Target, V-type ATP synthase subunit D from Haemonchus contortus: MSYKLTTPKRRLTYYSGKLETLITRYKAEGLETVMLPDEEKEISHNAARGKLQRLGERVGTIETTTTKIEEKLKDYAEAIDSLAEPSPKDVEDFERYSSRGEDAMSMAFDYTLQLQARIRAFDRRTQASQNILTRAEQNAPQMSP

Starting antibody Fv: VH: QVQLKESGPGLVAPSQSLSITCTVSGFSLTSSIVNWVRQPPGKGLEWLGMIIGGKSTVYNSALKSRLSISKDNSKSQVFLKMNSLHTDDTARYYCARDNSPRKDYWGQGTTLTVSS VL: DIQMTQSPASLSASVGETVTITCRASGNIDNKLAWYQQKQGKSPQLLVYYASNLADGVPSRFSGSGSGTQYSLKINSLQPEDFGSYYCQHIDFLPRTFGGGTKLEIK

Computed backbone of the complex, before any changes:
Amino acid sequence: MSYKLTTPKRRLTYYSGKLETLITRYKAEGLETVMLPDEEKEISHNAARGKLQRLGERVGTIETTTTKIEEKLKDYAEAIDSLAEPSPKDVEDFERYSSRGEDAMSMAFDYTLQLQARIRAFDRRTQASQNILTRAEQNAPQMSP
Amino acid sequence: QVQLKESGPGLVAPSQSLSITCTVSGFSLTSSIVNWVRQPPGKGLEWLGMIIGGKSTVYNSALKSRLSISKDNSKSQVFLKMNSLHTDDTARYYCARDNSPRKDYWGQGTTLTVSS
Amino acid sequence: DIQMTQSPASLSASVGETVTITCRASGNIDNKLAWYQQKQGKSPQLLVYYASNLADGVPSRFSGSGSGTQYSLKINSLQPEDFGSYYCQHIDFLPRTFGGGTKLEIK
């Protein structure tokens, strides 16, 4: 076993697992299923803004963790290059550890697309509510200067 | 979208050298294993070798003395070089991504004919 | 190096039949064997990895089995789209060696 590969494998495993856990936890909390602002339910703009902020924070955390995985994948590839010749185990391990990282990032990308679609839906509904209020203010009788 | 595409010279004379380029998109070469496989007309598949990491390679034992695999991550390209060509090297040459045991991605292949 | 002996070299069967293709390795490969399908004029596609696990998107009518040096690919209830060639490959240590292939023709 090459000692040069121990640290890259450990660090890649850590961030891969962290991303898997984040996605599992976020899905269990159900924020991507949060109801859109609805005029009939009169959801407040402050509540909607709070939900948008939480969704944005999830996207940011996922992106940061994904960047770490990408860095550790690069580190692992460089460690492979430092060997005179990779052993069969080294090839098998590189495939296994790298595929876990790639799979985690792929899952996170799919989830991020859902979050971003949700954020855009909130933005559209929030803008529509503002447009209705603005139009009502423009049509209101002017009684007081 | 993961894609691989091979390009090569098509026709080469015996004793000359072959260079085939695999251009990839939709994934990072840095963290990927890329394999080369060939298939003579009407015959089966033969594994030629792989590149792992930036420069670490493994080759088919029977062909090792004639093969060289390299890559350029900045161009998203993997290169296969084979020296001292024989007519028996006539085949379709594929590059394939070995990223996960559960799913693979192959190029469409490019044909090399070795003939006088 | 490990040699892979695949049989039969060719096989004809009707839609709805069940067929079995076998591979023998010249030494123990510890279930590290893949099966590939290659339709005429197309690139190979992975069907089975580690002897018995279906690759993503592969229909459940395909199954792999075996251990040690003896491995099989079974296709239940053949469909017209199953026509083509099939290859086993030892994916343990290197070099990775393919079997000679089986051409499956649908009657």
């Amino acid at each position: 076993m090459s000692y040069k590969l121990t640290t890259p494998k450990r660090r890649l495993t850590y961030y891969s697992g962290k991303l898997e856990t984040l996605i599992t936890r976020y899905k269990a909390e159900g924020l991507e299923t949060v109801m859109l602002p609805d005029e009939e339910k009169e959801i407040s703009h402050n509540a909607a803004r709070g939900k948008l902020q939480r969704l944005g924070e999830r996207v940011g955390t996922i992106e940061t963790t994904t960047t770490k995985i990408e860095e550790k994948l690069k580190d692992y590839a460089e460690a492979i290059d430092s060997l005179a010749e990779p052993s069969p185990k080294d090839v098998e391990d590189f495939e296994r550890y790298s595929s876990r990282g790639e799979d985690a990032m792929s899952m996170a990308f799919d989830y991020t697309l859902q979050l971003q679609a949700r954020i855009r839906a909130f933005d559209r509904r929030t803008q529509a509510s503002q447009n209705i209020l603005t139009r009502a203010e423009q049509n209101a009788p002017q009684m007081s200067p | 979208q993961v894609q691989l595409k091979e390009s090569g010279p098509g026709l080469v004379a015996p004793s000359q050298s072959l260079s085939i380029t695999c251009t990839v998109s939709g994934f990072s070469l840095t963290s990927s294993i890329v394999n080369w496989v060939r298939q003579p007309p009407g015959k089966g598949l033969e594994w030629l070798g792989m590149i792992i990491g930036g420069k670490s390679t493994v080759y088919n034992s029977a062909l090792k003395s004639r093969l060289s695999i390299s890559k350029d991550n900045s161009k998203s390209q993997v290169f296969l070089k084979m020296n001292s060509l024989h007519t028996d090297d006539t085949a379709r040459y594929y590059c394939a991504r070995d990223n996960s045991p559960r799913k693979d991605y192959w190029g469409q292949g490019t044909t090399l004919t070795v003939s006088s | 190096d490990i040699q892979m002996t695949q049989s039969p070299a060719s096989l004809s069967a009707s839609v709805g039949e069940t067929v079995t293709i076998t591979c023998r390795a010249s030494g123990n490969i510890d279930n590290k064997l893949a099966w590939y399908q290659q339709k005429q004029g197309k690139s190979p596609q992975l069907l089975v990895y580690y002897a018995s696990n279906l690759a993503d998107g592969v229909p459940s009518r395909f199954s792999g089995s075996g251990s040690g040096t003896q491995y099989s690919l079974k296709i239940n209830s053949l469909q017209p789209e199953d026509f083509g060639s099939y290859y086993c490959q030892h994916i343990d240590f290197l070099p990775r060696t393919f079997g000679g292939g089986t051409k499956l023709e649908i009657k």

The site comprised two helical stretches of the target, Leu73 to Asp81 and Pro88 to Glu102, and the loop between them. It mixed hydrophobic residues (Ile80, Val91, Phe94) with acidic ones (Asp81, Glu92, Glu95, Glu102). Antibody residues carry the prefix H: (heavy) or L: (light) and are numbered sequentially along each chain; unprefixed residues belong to the target. All structures and outcomes here were computed, and none was tested experimentally. Each mutant was made from, and compared with, the best design so far, called the template.

## H:Asp98→Lys

In CDR-H3, H:Asp98 sat close to the like charge of Glu95. The lysine mutant was predicted to bind about as strongly as the template, which stayed unchanged. The lysine only grazed Glu95, H:Ser56 gained a hydrogen bond to Asp81, and H:Pro101 lost contact with Glu95. Reversing the charge produced no salt bridge, which may be why it brought no benefit.

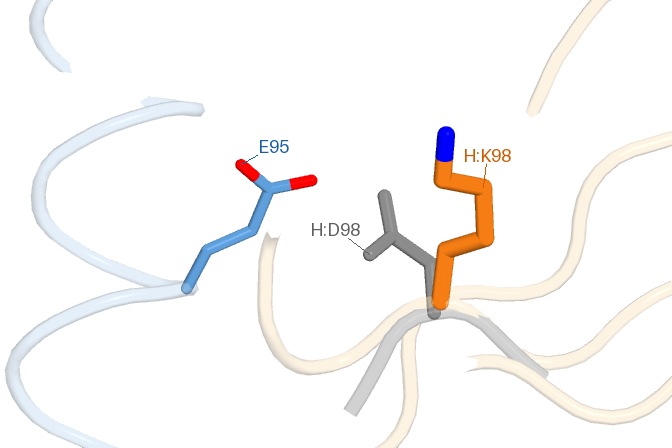
H:Asp98→Lys beside Glu95, with the old side chain in gray, the new one in orange and the target in blue. The close-ups each come from a single predicted structure, whose polar contacts are dashed; some don't hold up in repeat predictions, and the text doesn't count them.

## H:Thr30→Asp

H:Thr30, in CDR-H1, rested against Lys74. Put simply, aspartate made the modelled antibody stick less tightly, and it was dropped. It merely brushed Lys74 and Ala77, and H:Pro101 again came away from Glu95. The mutation seemed to give up packing without earning a charge pair with the lysine.

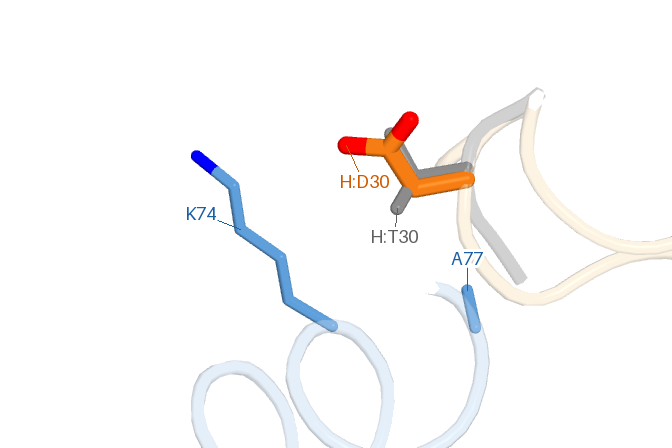
H:Thr30→Asp with Lys74 and Ala77.

## H:Gly54→Leu

H:Gly54, in CDR-H2, hydrogen-bonded to Asp81 through its backbone. With leucine there, predicted binding went up, and this mutant became the template.

The leucine kept the backbone bond and lay against Ala77 and Glu78. H:Ser31 added packing with Glu102 and H:Ser56 a hydrogen bond to Asp81, while H:Pro101 lost Glu95. The likely benefit was a nonpolar side chain covering helix surface that glycine had left bare.

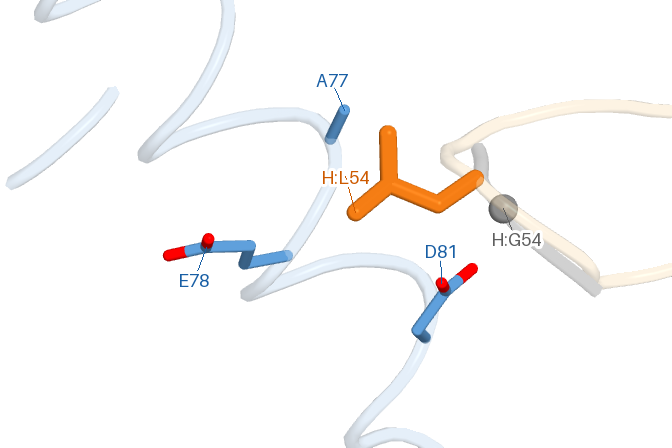
H:Gly54→Leu with Ala77, Glu78 and Asp81.

## H:Ile52→Pro

H:Ile52, also in CDR-H2, nestled against Ile80, Val91 and Phe94. Proline sharply reduced predicted affinity and was not kept. The mutant could not be placed reliably on the target, so its contacts were unknown. Proline has less reach than isoleucine and constrains the backbone, and either could have disturbed the fit to this hydrophobic patch.

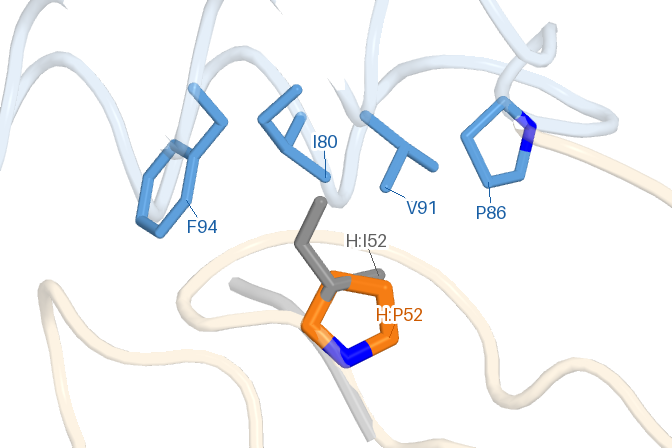
H:Ile52→Pro laid onto the template's pose, with Ile80, Pro86, Val91 and Phe94.

## H:Gly53→Phe

The neighbouring H:Gly53 lightly touched Ala77, Ile80, Asp81 and Phe94. In the prediction, phenylalanine appeared to compromise binding severely, and the template stood. No dependable binding mode emerged. With several target residues already so close to the glycine, there was probably no room for an aromatic ring.

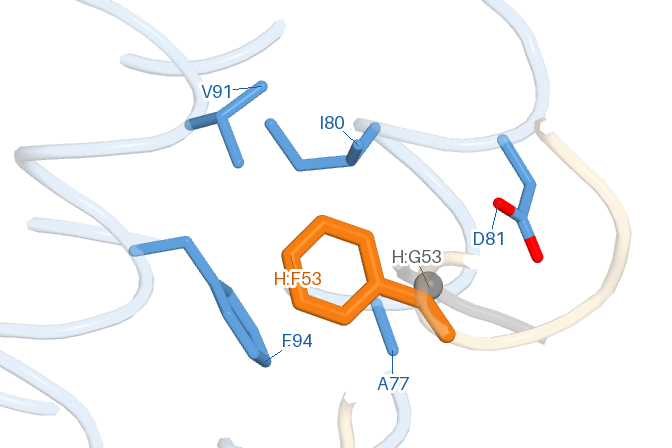
H:Gly53→Phe with Ala77, Ile80, Asp81, Val91 and Phe94.

## L:Leu94→Asn

In CDR-L3, L:Leu94 leaned on Pro88. The asparagine mutant was predicted to bind far less strongly than the template and was set aside. Asparagine made only a glancing contact with Glu85, and H:Met50 lost its packing against Val91. A small polar group was presumably a poor substitute for the nonpolar surface that had covered the proline.

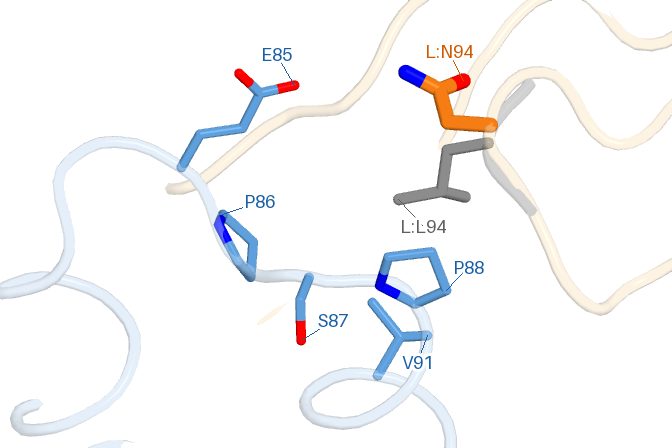
L:Leu94→Asn with Glu85, Pro86, Ser87, Pro88 and Val91.

## L:Arg96→Gln

L:Arg96, further along CDR-L3, formed a salt bridge with Glu95. Glutamine made the modelled antibody stick much less tightly, so the arginine stayed. The glutamine found no lasting contact and the antibody shifted on the target, separating H:Ile33 from Glu95 and H:Met50 from Val91. This suggested that the long, charged side chain had helped hold the heavy chain in position too.

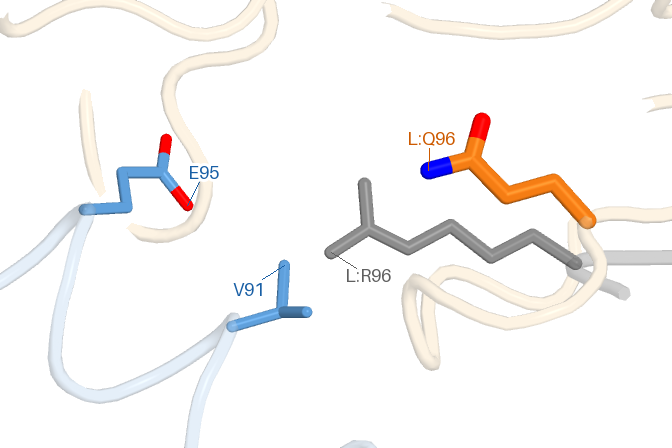
L:Arg96→Gln with Val91 and Glu95.

## H:Ser31→Arg

H:Ser31, in CDR-H1, touched Leu73 and Glu102 and hydrogen-bonded to the latter. When arginine replaced it, computed binding went down steeply, and the mutation was discarded.

The arginine still touched Leu73 and formed a salt bridge with Glu102, but H:Thr30 lost Lys74. These contacts hardly explained so large a drop. The extra bulk may have cost more than the charge pair returned.

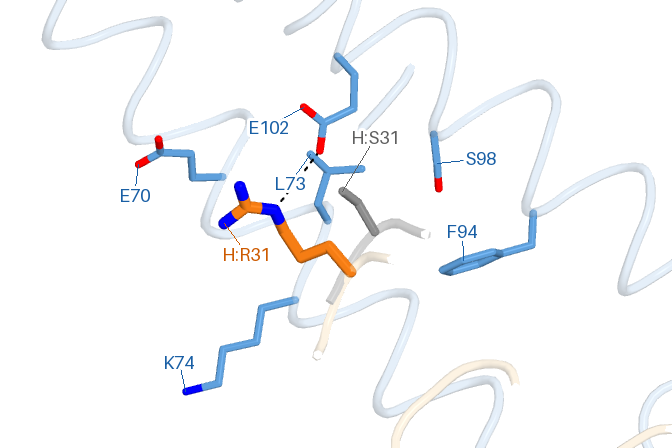
H:Ser31→Arg with Glu70, Leu73, Lys74, Phe94, Ser98 and Glu102.

## L:Tyr50→Ile

L:Tyr50, in CDR-L2, hydrogen-bonded to Glu92. The isoleucine substitution reduced predicted affinity and was not carried forward. Isoleucine made no consistent contact with the target, and L:Leu94 slipped off Pro88. Shorter than tyrosine and lacking its hydroxyl, it apparently had nothing to offer the carboxylate.

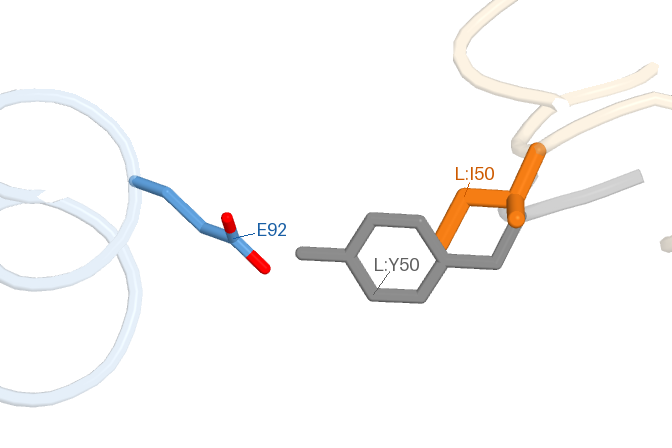
L:Tyr50→Ile with Glu92.

## H:Ser31→Lys

This mutation returned to the serine that bridged Leu73 and Glu102. Lysine appeared to impair modelled binding badly, and the serine was retained. The mutant had no well-defined position on the target. Together with the arginine result, this suggested that a long basic side chain fitted poorly here, despite the acidic neighbour.

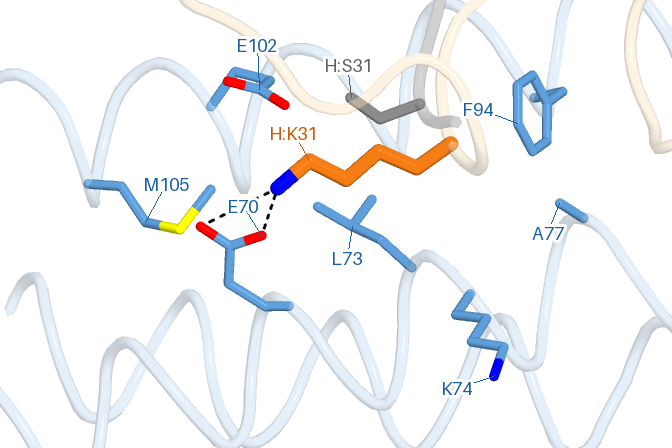
H:Ser31→Lys with Glu70, Leu73, Lys74, Ala77, Phe94, Glu102 and Met105.

## H:Ser56→Ile

H:Ser56, in CDR-H2, hydrogen-bonded to Asp81 through both backbone and side chain. The isoleucine mutant was expected to bind much less strongly than the template and went no further.

Isoleucine kept the backbone bond and pressed against Ile80, Asp81 and Pro86. H:Leu54 traded packing on Glu78 for Asp81, and H:Ser31 lost its packing with Glu102. Added contact was therefore no guarantee of improvement. A branched hydrophobic group in place of the hydroxyl may have crowded the aspartate and nudged the loop.

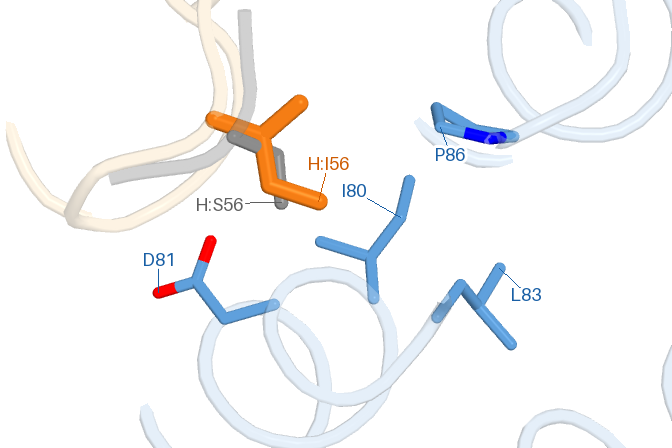
H:Ser56→Ile with Ile80, Asp81, Leu83 and Pro86.

## H:Ile52→Tyr

Here tyrosine replaced the isoleucine that met Ile80, Val91 and Phe94. The antibody was predicted to stick far less tightly, and the template was unchanged. As with proline, no trustworthy complex was obtained. The patch seemed to need a side chain of about isoleucine's size and shape, with tyrosine probably too large.

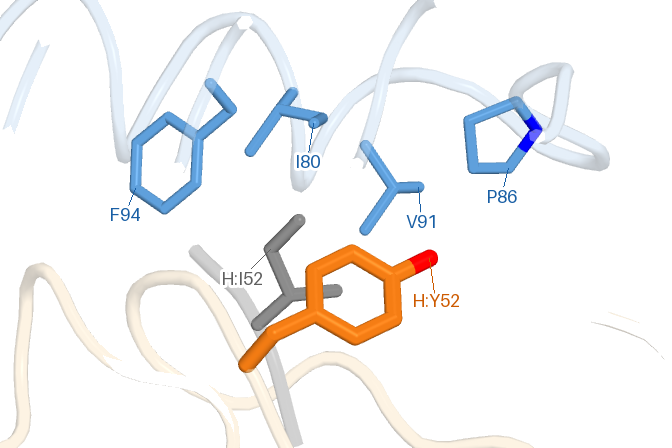
H:Ile52→Tyr with Ile80, Pro86, Val91 and Phe94.

## H:Ser31→Val

Valine offered a compact, nonpolar alternative to the serine touching Leu73 and Glu102. Once it was introduced, predicted binding fell sharply, and it was not adopted.

Valine lay against Leu73 and Lys74 but lost Glu102. New packing between H:Leu54 and Asp81 and a salt bridge from H:Arg102 to the target's Asp103 did not compensate. All three replacements were larger than serine and lacked its hydroxyl, so small size, that particular hydrogen bond, or both probably mattered.

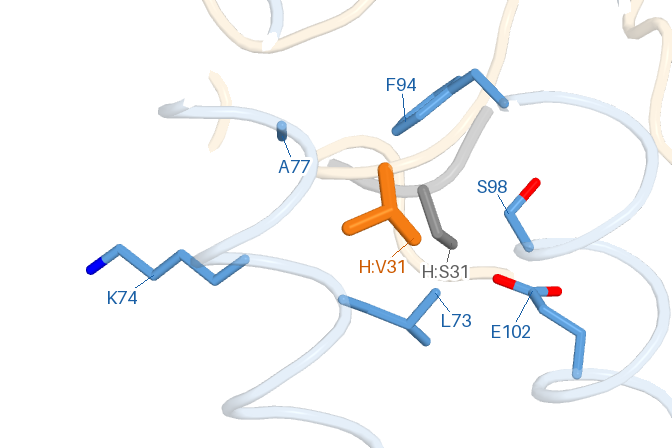
H:Ser31→Val with Leu73, Lys74, Ala77, Phe94, Ser98 and Glu102.

## L:Leu94→Trp

This mutation revisited the CDR-L3 leucine resting on Pro88. Tryptophan enhanced predicted affinity, and the mutant became the template.

The indole spread across Ser87, Pro88 and Val91 and hydrogen-bonded to the backbone of Pro86. H:Val58 gained contact with Pro86. H:Ser56 exchanged its side-chain bond to Asp81 for packing, and H:Lys55 lost its packing there. Set beside the asparagine result, this suggested that the position rewarded a broad nonpolar surface, helped by a donor long enough to reach the target's loop.

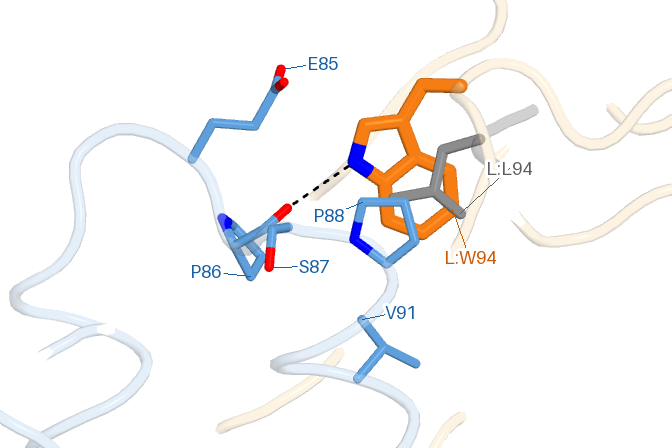
L:Leu94→Trp with Glu85, Pro86, Ser87, Pro88 and Val91.

## The resulting design and its site

The best design combined H:Gly54→Leu and L:Leu94→Trp. It was predicted to bind far better than the starting antibody, although its interface was modelled with only moderate confidence.

Final sequence: VH: QVQLKESGPGLVAPSQSLSITCTVSGFSLTSSIVNWVRQPPGKGLEWLGMIIGLKSTVYNSALKSRLSISKDNSKSQVFLKMNSLHTDDTARYYCARDNSPRKDYWGQGTTLTVSS VL: DIQMTQSPASLSASVGETVTITCRASGNIDNKLAWYQQKQGKSPQLLVYYASNLADGVPSRFSGSGSGTQYSLKINSLQPEDFGSYYCQHIDFWPRTFGGGTKLEIK

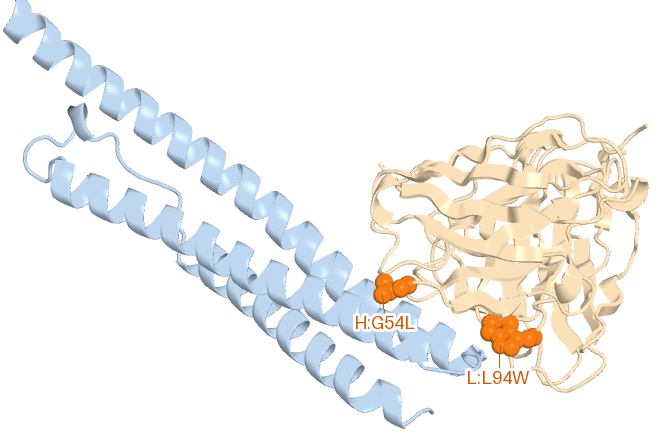
The whole final complex, with the target in pale blue, the antibody in pale orange and the side chains that differ from the start as orange spheres.

The predictions favored a snug hydrophobic centre, with H:Ile52 against Ile80, Val91 and Phe94, flanked by H:Ile33 and H:Met50. They favored added bulk at two places: leucine at H:54 over Ala77 and Glu78, and tryptophan at L:94 over Pro86 to Val91.

The acidic residues were best served by the polar partners already present. Asp81 took backbone hydrogen bonds from H:54 to H:56, Glu102 paired with H:Ser31, and Glu92 met L:Tyr50 and L:Lys32. Arginine was preferred to glutamine at L:96, although its salt bridge to Glu95 was not evident in the final model.

The predictions argued against enlarging H:Ser31, H:Gly53 or H:Ser56, and against proline or tyrosine at H:52, aspartate at H:30, isoleucine at L:50 and asparagine at L:94. They also gave no support to adding positive charge simply because the site was acidic: it was neutral at H:98 and very costly at H:31.